A tyrosine on a surface loop is the landmark of this site on the hydrolase YdeN from Actinomycetes. It is the site's only aromatic side chain, set among prolines, leucines and scattered polar groups. The binder is a 93-residue minibinder. All structures and binding outcomes here are computed from models of the complex, and none is measured.

Target: MEVHSTRSSPTVPRRVAVIHGYSASPDDHWFRWLSDQLESTGVPFEVPALPDPRNPDPGAWKDALRRTVGVPDAGTAVVAHSLGCLATLRHLKTLEETEELKGRSGSWRLGSLILVAGFIDRLPALPELDDFIGVGEDVTGLADHIDRTVVLRSDDDPLVPPALTDRLAVQLGVRARVVPGGGHFLSSDGFRTFPGVLGVLGGVPGAPDGSDDADG

Starting binder: MNEDEEMIVELLLMIAEVSADDEEEYEESLEEIREGMEKGDFTEAFKKLFKKLVEKSSKNPEVRGYFREKEGLNLVELYELIKSLIKEFKASQ

The two are predicted to dock like this:
Amino acid sequence: MEVHSTRSSPTVPRRVAVIHGYSASPDDHWFRWLSDQLESTGVPFEVPALPDPRNPDPGAWKDALRRTVGVPDAGTAVVAHSLGCLATLRHLKTLEETEELKGRSGSWRLGSLILVAGFIDRLPALPELDDFIGVGEDVTGLADHIDRTVVLRSDDDPLVPPALTDRLAVQLGVRARVVPGGGHFLSSDGFRTFPGVLGVLGGVPGAPDGSDDADG
Amino acid sequence: MNEDEEMIVELLLMIAEVSADDEEEYEESLEEIREGMEKGDFTEAFKKLFKKLVEKSSKNPEVRGYFREKEGLNLVELYELIKSLIKEFKASQ
């Protein structure tokens, strides 16, 4: 039997949700830029303003994720940053645990999950988030519902230790992709644009094939 | 001293003061700040001082809340502010 390559190019999602993190808004960092790229291509997208981001409440963020992502399908992509990754993962865990969804044939799917500087553990640098994070999350097995998972981190994040993002990646069955010198992927780290994320989404016009961090 | 440099120095001095365990450590931080002023580039000083702030904040409740109480900034916002000021100051040199 001849082995044919089944590696396919990423397909253009039918909708994209972009989930910001702690102390941020939809217009911050590279989120506005990504929105502009998606708008220009006609890909439907949503960037919810998560409530009270400087003092996040787990219940309020869970509700926002439920409204934004809902029950996804193979045409849904989620791009999340930092604490937004945890909020997204919690929503997906809820779907996995829902007895109604578990009991139906064709459990939920997610086309793409792209996590930038994510974590599932408490952060030593941000202990004010301990109440939100709690004891952390176990997302082992979640990737069985996800067609493509990408975890991005830098090698010099001053807020999220790289090892903690690697722990998340391992639980999702992937290796983190390392963006050298990316910091925490903030506009102050040079990420007013993030072509690498656009490239991971695939099929979006203007997607580059290399690191295209901020100028400078 | 322009306004960006003045603000950078003020914020770095606050970091040095709150994060130093003793006079020697404080003086080392002042030397880093001075070097940044002489070079017109605070990147290395900020990297060293912010790392110290993060390490101290993880262990000391008073340090954790310092910038929130004094400036209304959490550590992410402080990081963004100082990096932005450093970038603008370097561009003006």
């Amino acid at each position: 039997m001849e082995v044919h390559s089944t590696r396919s190019s990423p397909t253009v999602p039918r909708r994209v949700a972009v989930i910001h993190g702690y102390s941020a808004s939809p217009d911050d960092h590279w989120f506005r830029w990504l929105s502009d790229q998606l708008e220009s291509t006609g890909v439907p997208f949503e960037v919810p303003a998560l409530p009270d981001p400087r003092n996040p409440d787990p219940g309020a963020w869970k509700d926002a994720l439920r409204r934004t992502v809902g029950v996804p399908d193979a045409g849904t992509a989620v791009v999340a940053h930092s604490l937004g990754c945890l909020a997204t993962l919690r929503h997906l865990k809820t779907l996995e645990e829902t007895e109604e969804l578990k009991g139906r044939s064709g459990s939920w799917r997610l086309g793409s999950l792209i996590l930038v500087a994510g974590f599932i553990d408490r952060l030593p640098a941000l202990p004010e988030l301990d109440d939100f994070i709690g004891v952390g999350e176990d997302v082992t097995g979640l990737a069985d519902h996800i067609d493509r998972t990408v975890v991005l981190r830098s090698d010099d994040d001053p807020l999220v230790p790289p090892a903690l993002t690697d722990r998340l990646a391992v639980q999702l069955g992937v290796r983190a992709r390392v963006v050298p010198g990316g910091g925490h992927f903030l506009s102050s780290d040079g990420f007013r644009t993030f072509p690498g994320v656009l490239g991971v989404l695939g099929g979006v016009p203007g997607a580059p094939d290399g690191s295209d961090d901020a100028d400078g | 001293m322009n306004e960006d440099e003045e603000m950078i120095v003020e914020l770095l001095l606050m970091i040095a003061e709150v994060s130093a365990d003793d006079e020697e450590e404080y003086e080392e931080s002042l030397e880093e700040i001075r070097e940044g002023m002489e070079k017109g580039d605070f990147t290395e000083a900020f990297k060293k001082l912010f790392k110290k702030l993060v390490e101290k904040s993880s262990k000391n409740p008073e340090v954790r809340g310092y910038f929130r109480e004094k400036e209304g900034l959490n550590l992410v916002e402080l990081y963004e502010l100082i990096k932005s000021l450093i970038k603008e100051f370097k561009a003006s040199q």

The binder's fifth helix lays Val76 against that tyrosine, the target's Tyr22, and continues across the site with Glu77, Tyr79, Glu80 and Lys83. Its third and fourth helices meet neighbouring parts of the target. Each step mutates the parent, the best binder so far.

Problem: What do E77Q and K87Q do to the predicted strength of the complex?

Solution: They weaken it greatly. The binder's Glu77 forms a salt bridge with the target's Arg54 and a hydrogen bond with its Ser23, whereas neutral glutamine hardly reaches either. The binder's Gly72 also loses its backbone hydrogen bond to Arg54. Gln87 removes a like-charge pairing with the target's Arg192 and bonds to the backbone of its Ser188, apparently too little compensation. The parent stays.

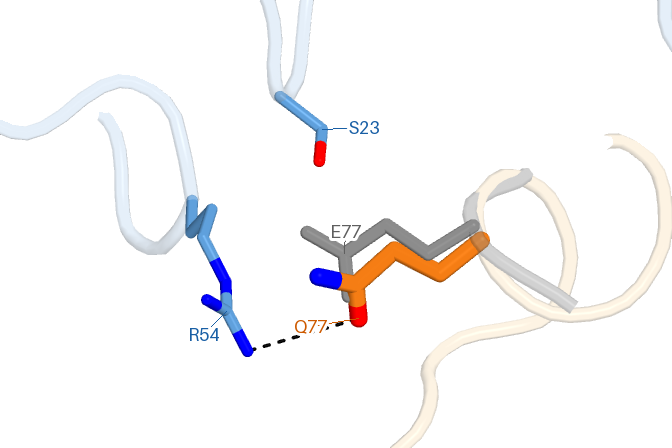
E77Q beside the target's Ser23 and Arg54, with the old side chain gray, the new one orange and target residues blue. Here and below, any dashes link polar atoms that lie close in one sampled model; the discussion ignores those that don't recur across predictions.

Problem: Do V76I and K87R weaken or strengthen the modelled grip?

Solution: Neither, so they are set aside. Isoleucine keeps valine's contacts with the target's Tyr22 and Leu159 and exchanges Leu126 for Leu186, plausibly an even hydrophobic trade. Arg87 bonds to the backbone of the target's Ser188, with no net benefit from the pair.

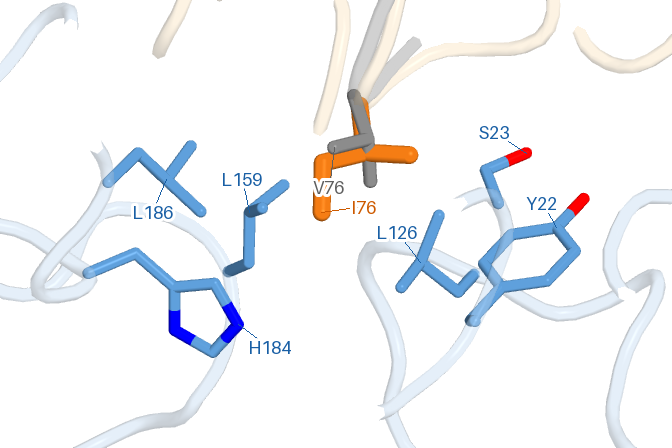
V76I among the target's Tyr22, Leu126, Leu159 and Leu186.

Problem: Do L75I and E80Q tend to improve or spoil predicted binding?

Solution: They improve it, and both enter the parent. On the fifth helix, Leu75 only grazes the target's Ala125 and Leu126, while isoleucine settles against Leu126. Gln80 stays on the target's Leu186 but leaves its Ser188. Closer hydrophobic packing could explain the gain, as could removing a charge beside a leucine.

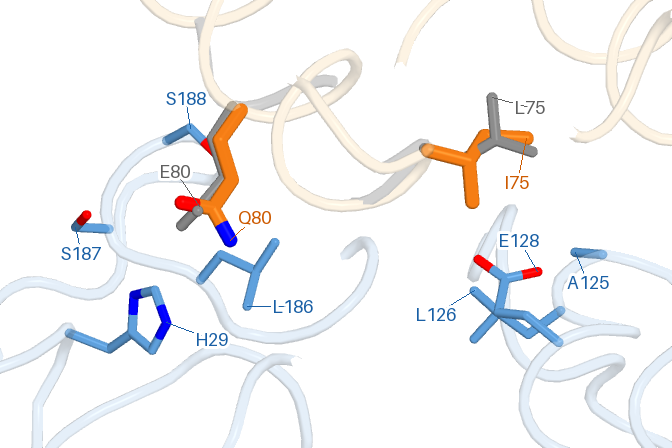
L75I and E80Q with the target's Ala125, Leu126, Leu186 and Ser188.

Problem: True or false: F50Y and R64E would boost the predicted affinity.

Solution: False; it falls sharply, and the parent stays. Phe50, on the third helix, normally covers the target's Pro158 and Leu159, and Arg64, on the fourth, lies along its Pro127. The mutant cannot be placed reliably, so neither the added hydroxyl nor the reversed charge can be singled out.

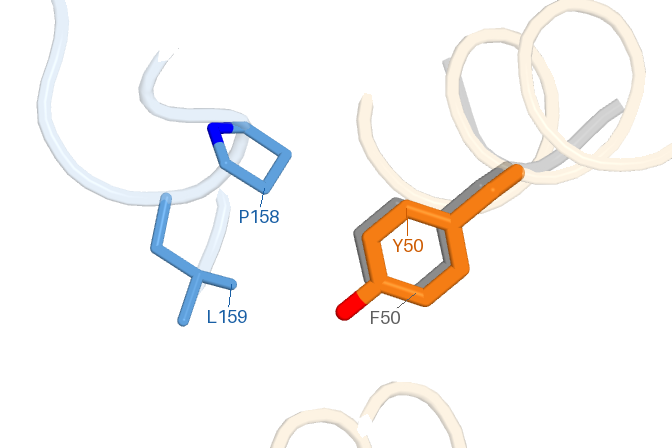
F50Y beside the target's Pro158 and Leu159.

Problem: Which way does the computed affinity move with K83E and K87Y?

Solution: Far downward, so both are dropped. The parent's Lys83 touches the target's Ser188 and forms a salt bridge with its Asp189, while Lys87 has no lasting partner. The mutant's position is uncertain, but glutamate facing aspartate would be expected to turn attraction into repulsion.

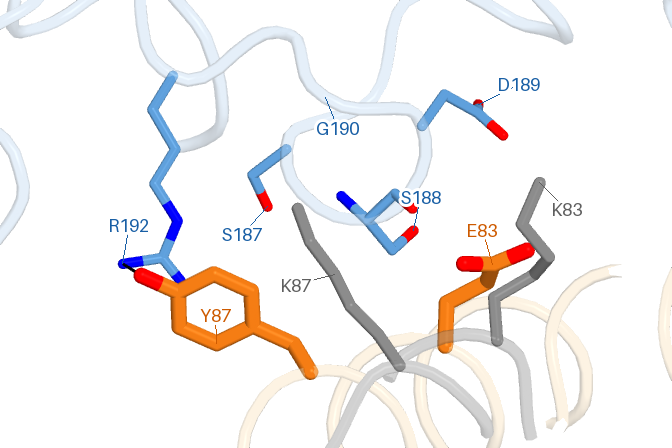
K83E and K87Y near the target's Ser188, Asp189 and Arg192.

Problem: What do R64M and G72K do to the modelled complex's strength?

Solution: They weaken it and are discarded. Methionine fails to keep arginine's contact with the target's Pro127. Lys72, in the loop before the fifth helix, retains the backbone hydrogen bond to the target's Arg54. The cost may lie in the lost packing, or in replacing a flexible loop glycine.

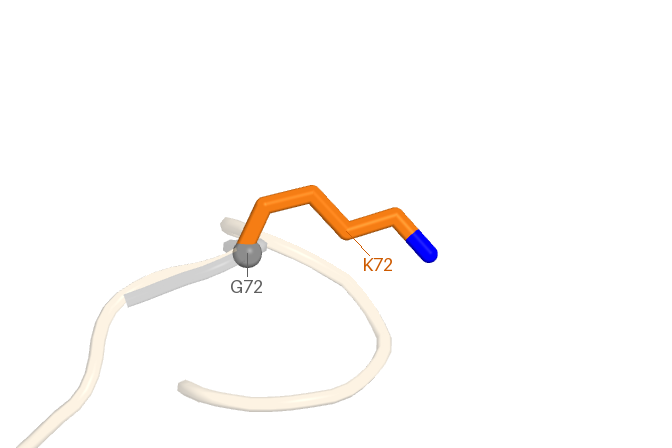
G72K, with no target residue close enough to be drawn.

Problem: Do F50S and Y79K weaken or strengthen the predicted grip?

Solution: They weaken it severely, and the parent stays. The binder's Tyr79 rests against the target's Pro158, Leu186 and Asp189, and hydrogen bonds to that aspartate. With Phe50 also replaced, both rings around Pro158 are gone. The model finds no dependable arrangement, probably because serine and lysine cannot supply their broad nonpolar surfaces.

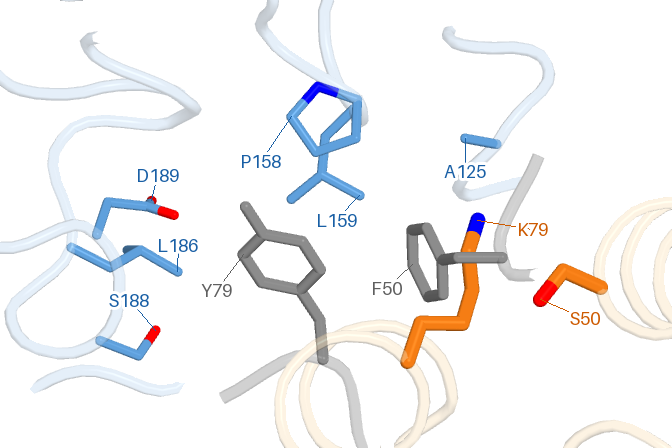
F50S and Y79K near the target's Pro158, Leu159, Leu186 and Asp189.

Problem: Are F50Y and K83H expected to improve or spoil binding?

Solution: They spoil it and are not kept. Tyr50 preserves the contacts with the target's Pro158 and Leu159. His83 hydrogen bonds to the target's Asp189 and Ser188 backbone, but the salt bridge disappears. A mostly neutral histidine may be a poorer partner for aspartate, though tyrosine's hydroxyl, present in an earlier loss too, could also cost something.

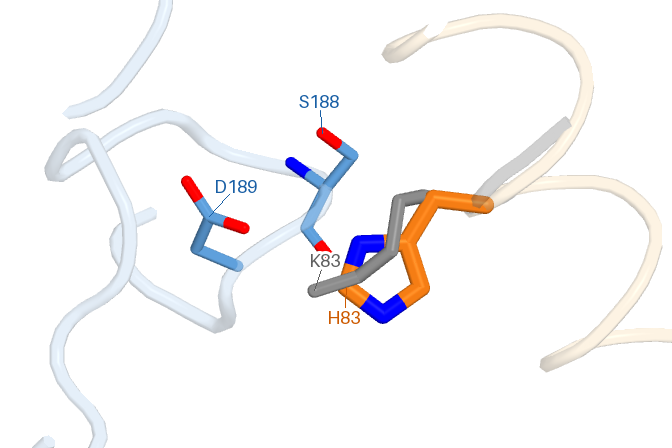
K83H beside the target's Ser188 and Asp189.

Problem: True or false: F50L and S58P would raise the computed affinity.

Solution: False; it stays about level, and the parent is unchanged. Leucine holds the target's Pro158 but lets go of Leu159. Proline, on the third helix, meets the target's Pro124 as serine does. A smaller hydrophobic residue seems tolerable at position 50, at least in this pairing.

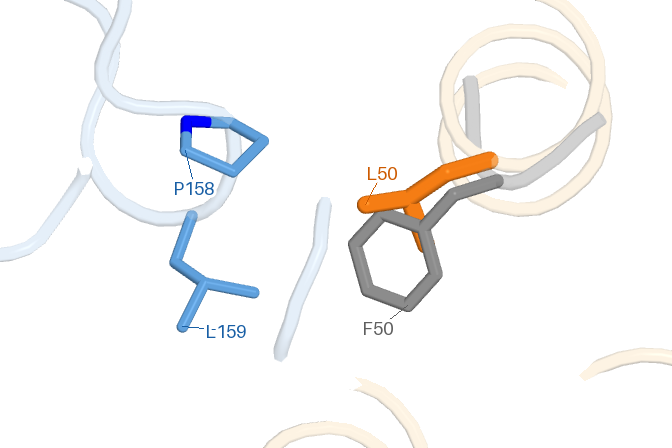
F50L beside the target's Pro158 and Leu159.

Problem: Which way does predicted affinity move with V54T and Y79R?

Solution: Steeply downward, so neither is kept. Threonine puts a hydroxyl where the binder's Val54 meets the target's nonpolar Ala125. Arginine could in principle pair with the target's Asp189, but it gives up tyrosine's ring. No trustworthy placement emerges, as with the earlier positive residue at position 79.

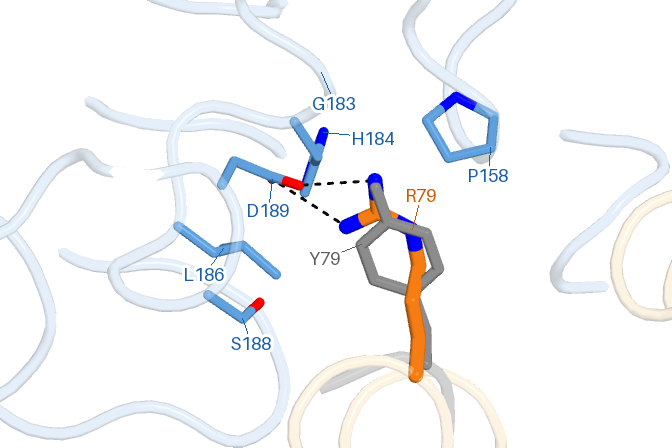
Y79R near the target's Pro158, Leu186 and Asp189.

Problem: What do S58A and E77K do to predicted binding strength?

Solution: They weaken it greatly, and the parent stays. Alanine maintains the contact with the target's Pro124. Lys77, however, loses the bonds to the target's Ser23 and Arg54 and brings positive charge toward that arginine, making it the likelier cause.

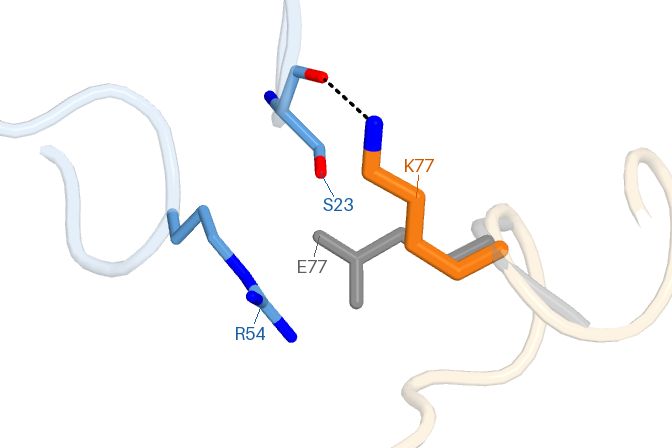
E77K beside the target's Ser23 and Arg54.

Problem: Do R64L and Q80K weaken or strengthen the computed grip?

Solution: They weaken it and are dropped. Leu64 still meets the target's Pro127, now joined by the binder's Pro61. Lys80 keeps the target's Leu186 and also reaches its His29. These contacts do not explain the decline.

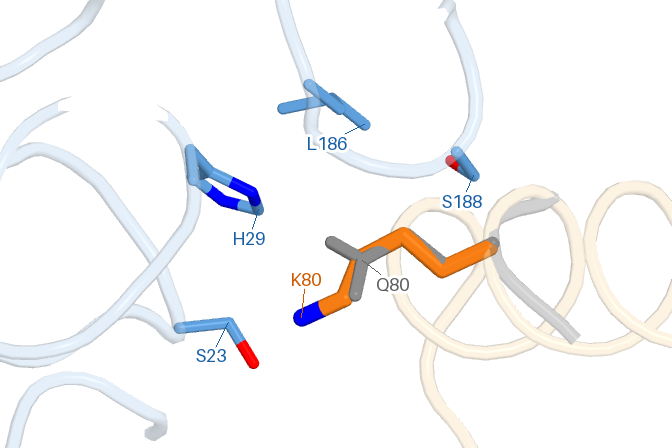
Q80K among the target's Ser23, His29, Leu186 and Ser188.

Problem: Do N74D and S84D tend to improve or spoil modelled binding?

Solution: They spoil it badly, so the parent stays. Asp74, in the binder's loop, keeps asparagine's hydrogen bonds to the target's Tyr22 and Ser23 and adds a salt bridge with its Arg54. Asp84 rests against the target's Ser188, which serine only brushes. The contacts look favorable and leave the loss unexplained, although partly burying new charges can be costly.

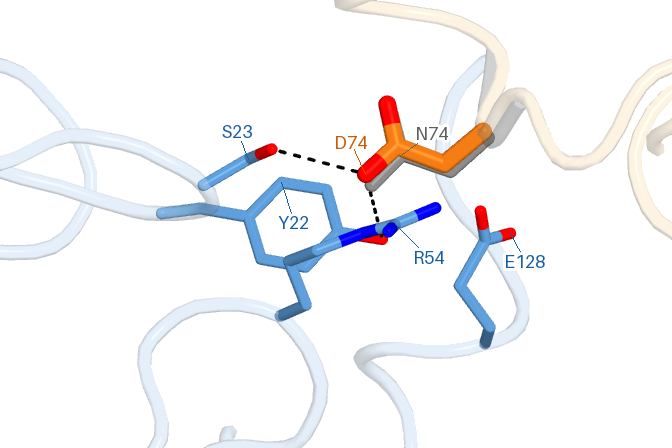
N74D near the target's Tyr22, Ser23, Arg54 and Glu128.

Problem: True or false: E77D and Q80N would boost the expected affinity.

Solution: False; it drops steeply, and both are discarded. Each side chain is one carbon shorter. Asp77 still bonds to the target's Ser23 and Arg54, while Asn80 gives up the target's Leu186 for a hydrogen bond to its Ser188. The lost packing may matter, or aspartate may make its bonds with poorer geometry.

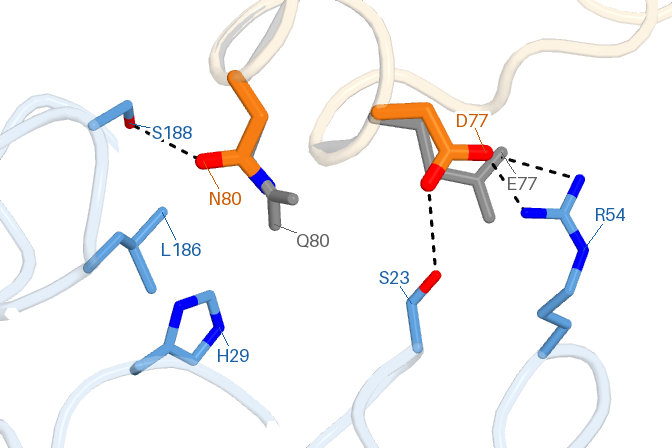
E77D and Q80N with the target's Ser23, Arg54, Leu186 and Ser188.

Problem: Which way does the modelled affinity move with L81K and S84N?

Solution: Upward, and both join the parent. On the fifth helix, Asn84 makes fuller contact with the target's Ser188 than serine does, and the binder's Gln80 now touches it too. Neither leucine nor lysine at position 81 engages the target consistently. Neutral packing around Ser188 may explain the gain, but an indirect effect of Lys81 remains possible.

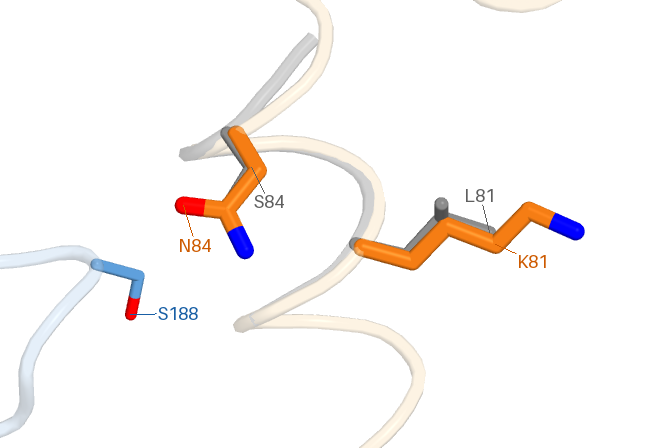
L81K and S84N with the target's Ser188.

The best design carries L75I, E80Q, L81K and S84N. It is predicted to bind far better than the starting binder, and its interface is modelled with confidence.

Final binder: MNEDEEMIVELLLMIAEVSADDEEEYEESLEEIREGMEKGDFTEAFKKLFKKLVEKSSKNPEVRGYFREKEGLNIVELYQKIKNLIKEFKASQ

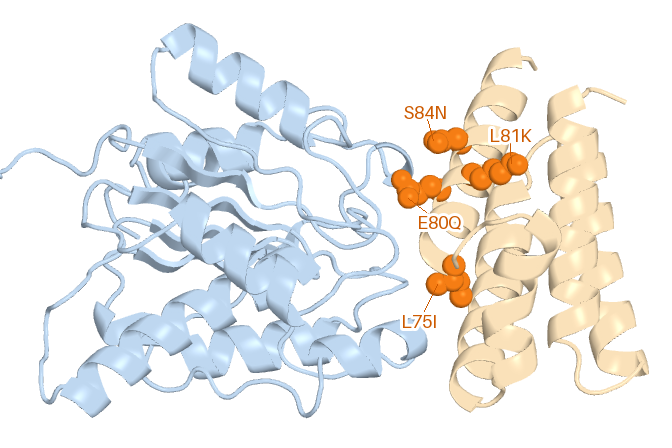
The whole final complex, with the target pale blue, the binder pale orange and side chains that differ from the start as orange spheres.

The predictions favor a hydrophobic centre, with the binder's Phe50, Val54, Ile75, Val76 and Tyr79 covering the target's Tyr22, Ala125, Leu126, Pro158, Leu159 and Leu186. Leucine at 50 and isoleucine at 76 appear tolerable. Around this centre, they favor the binder's Glu77 facing the target's Arg54, Lys83 facing Asp189 and Arg64 along Pro127, with Gly72 retained in the loop. Neutral amides suit the binder's position 74, beside the target's Tyr22 and Ser23, and positions 80 and 84, around its Leu186 and Ser188.

Because the mutations come in pairs, each preference is an inference. The predictions argue against neutralizing, reversing or shortening the binder's Glu77, replacing Lys83, shortening Gln80, putting polar or charged residues in the hydrophobic centre, and adding acids at 74 and 84, even where a new salt bridge forms.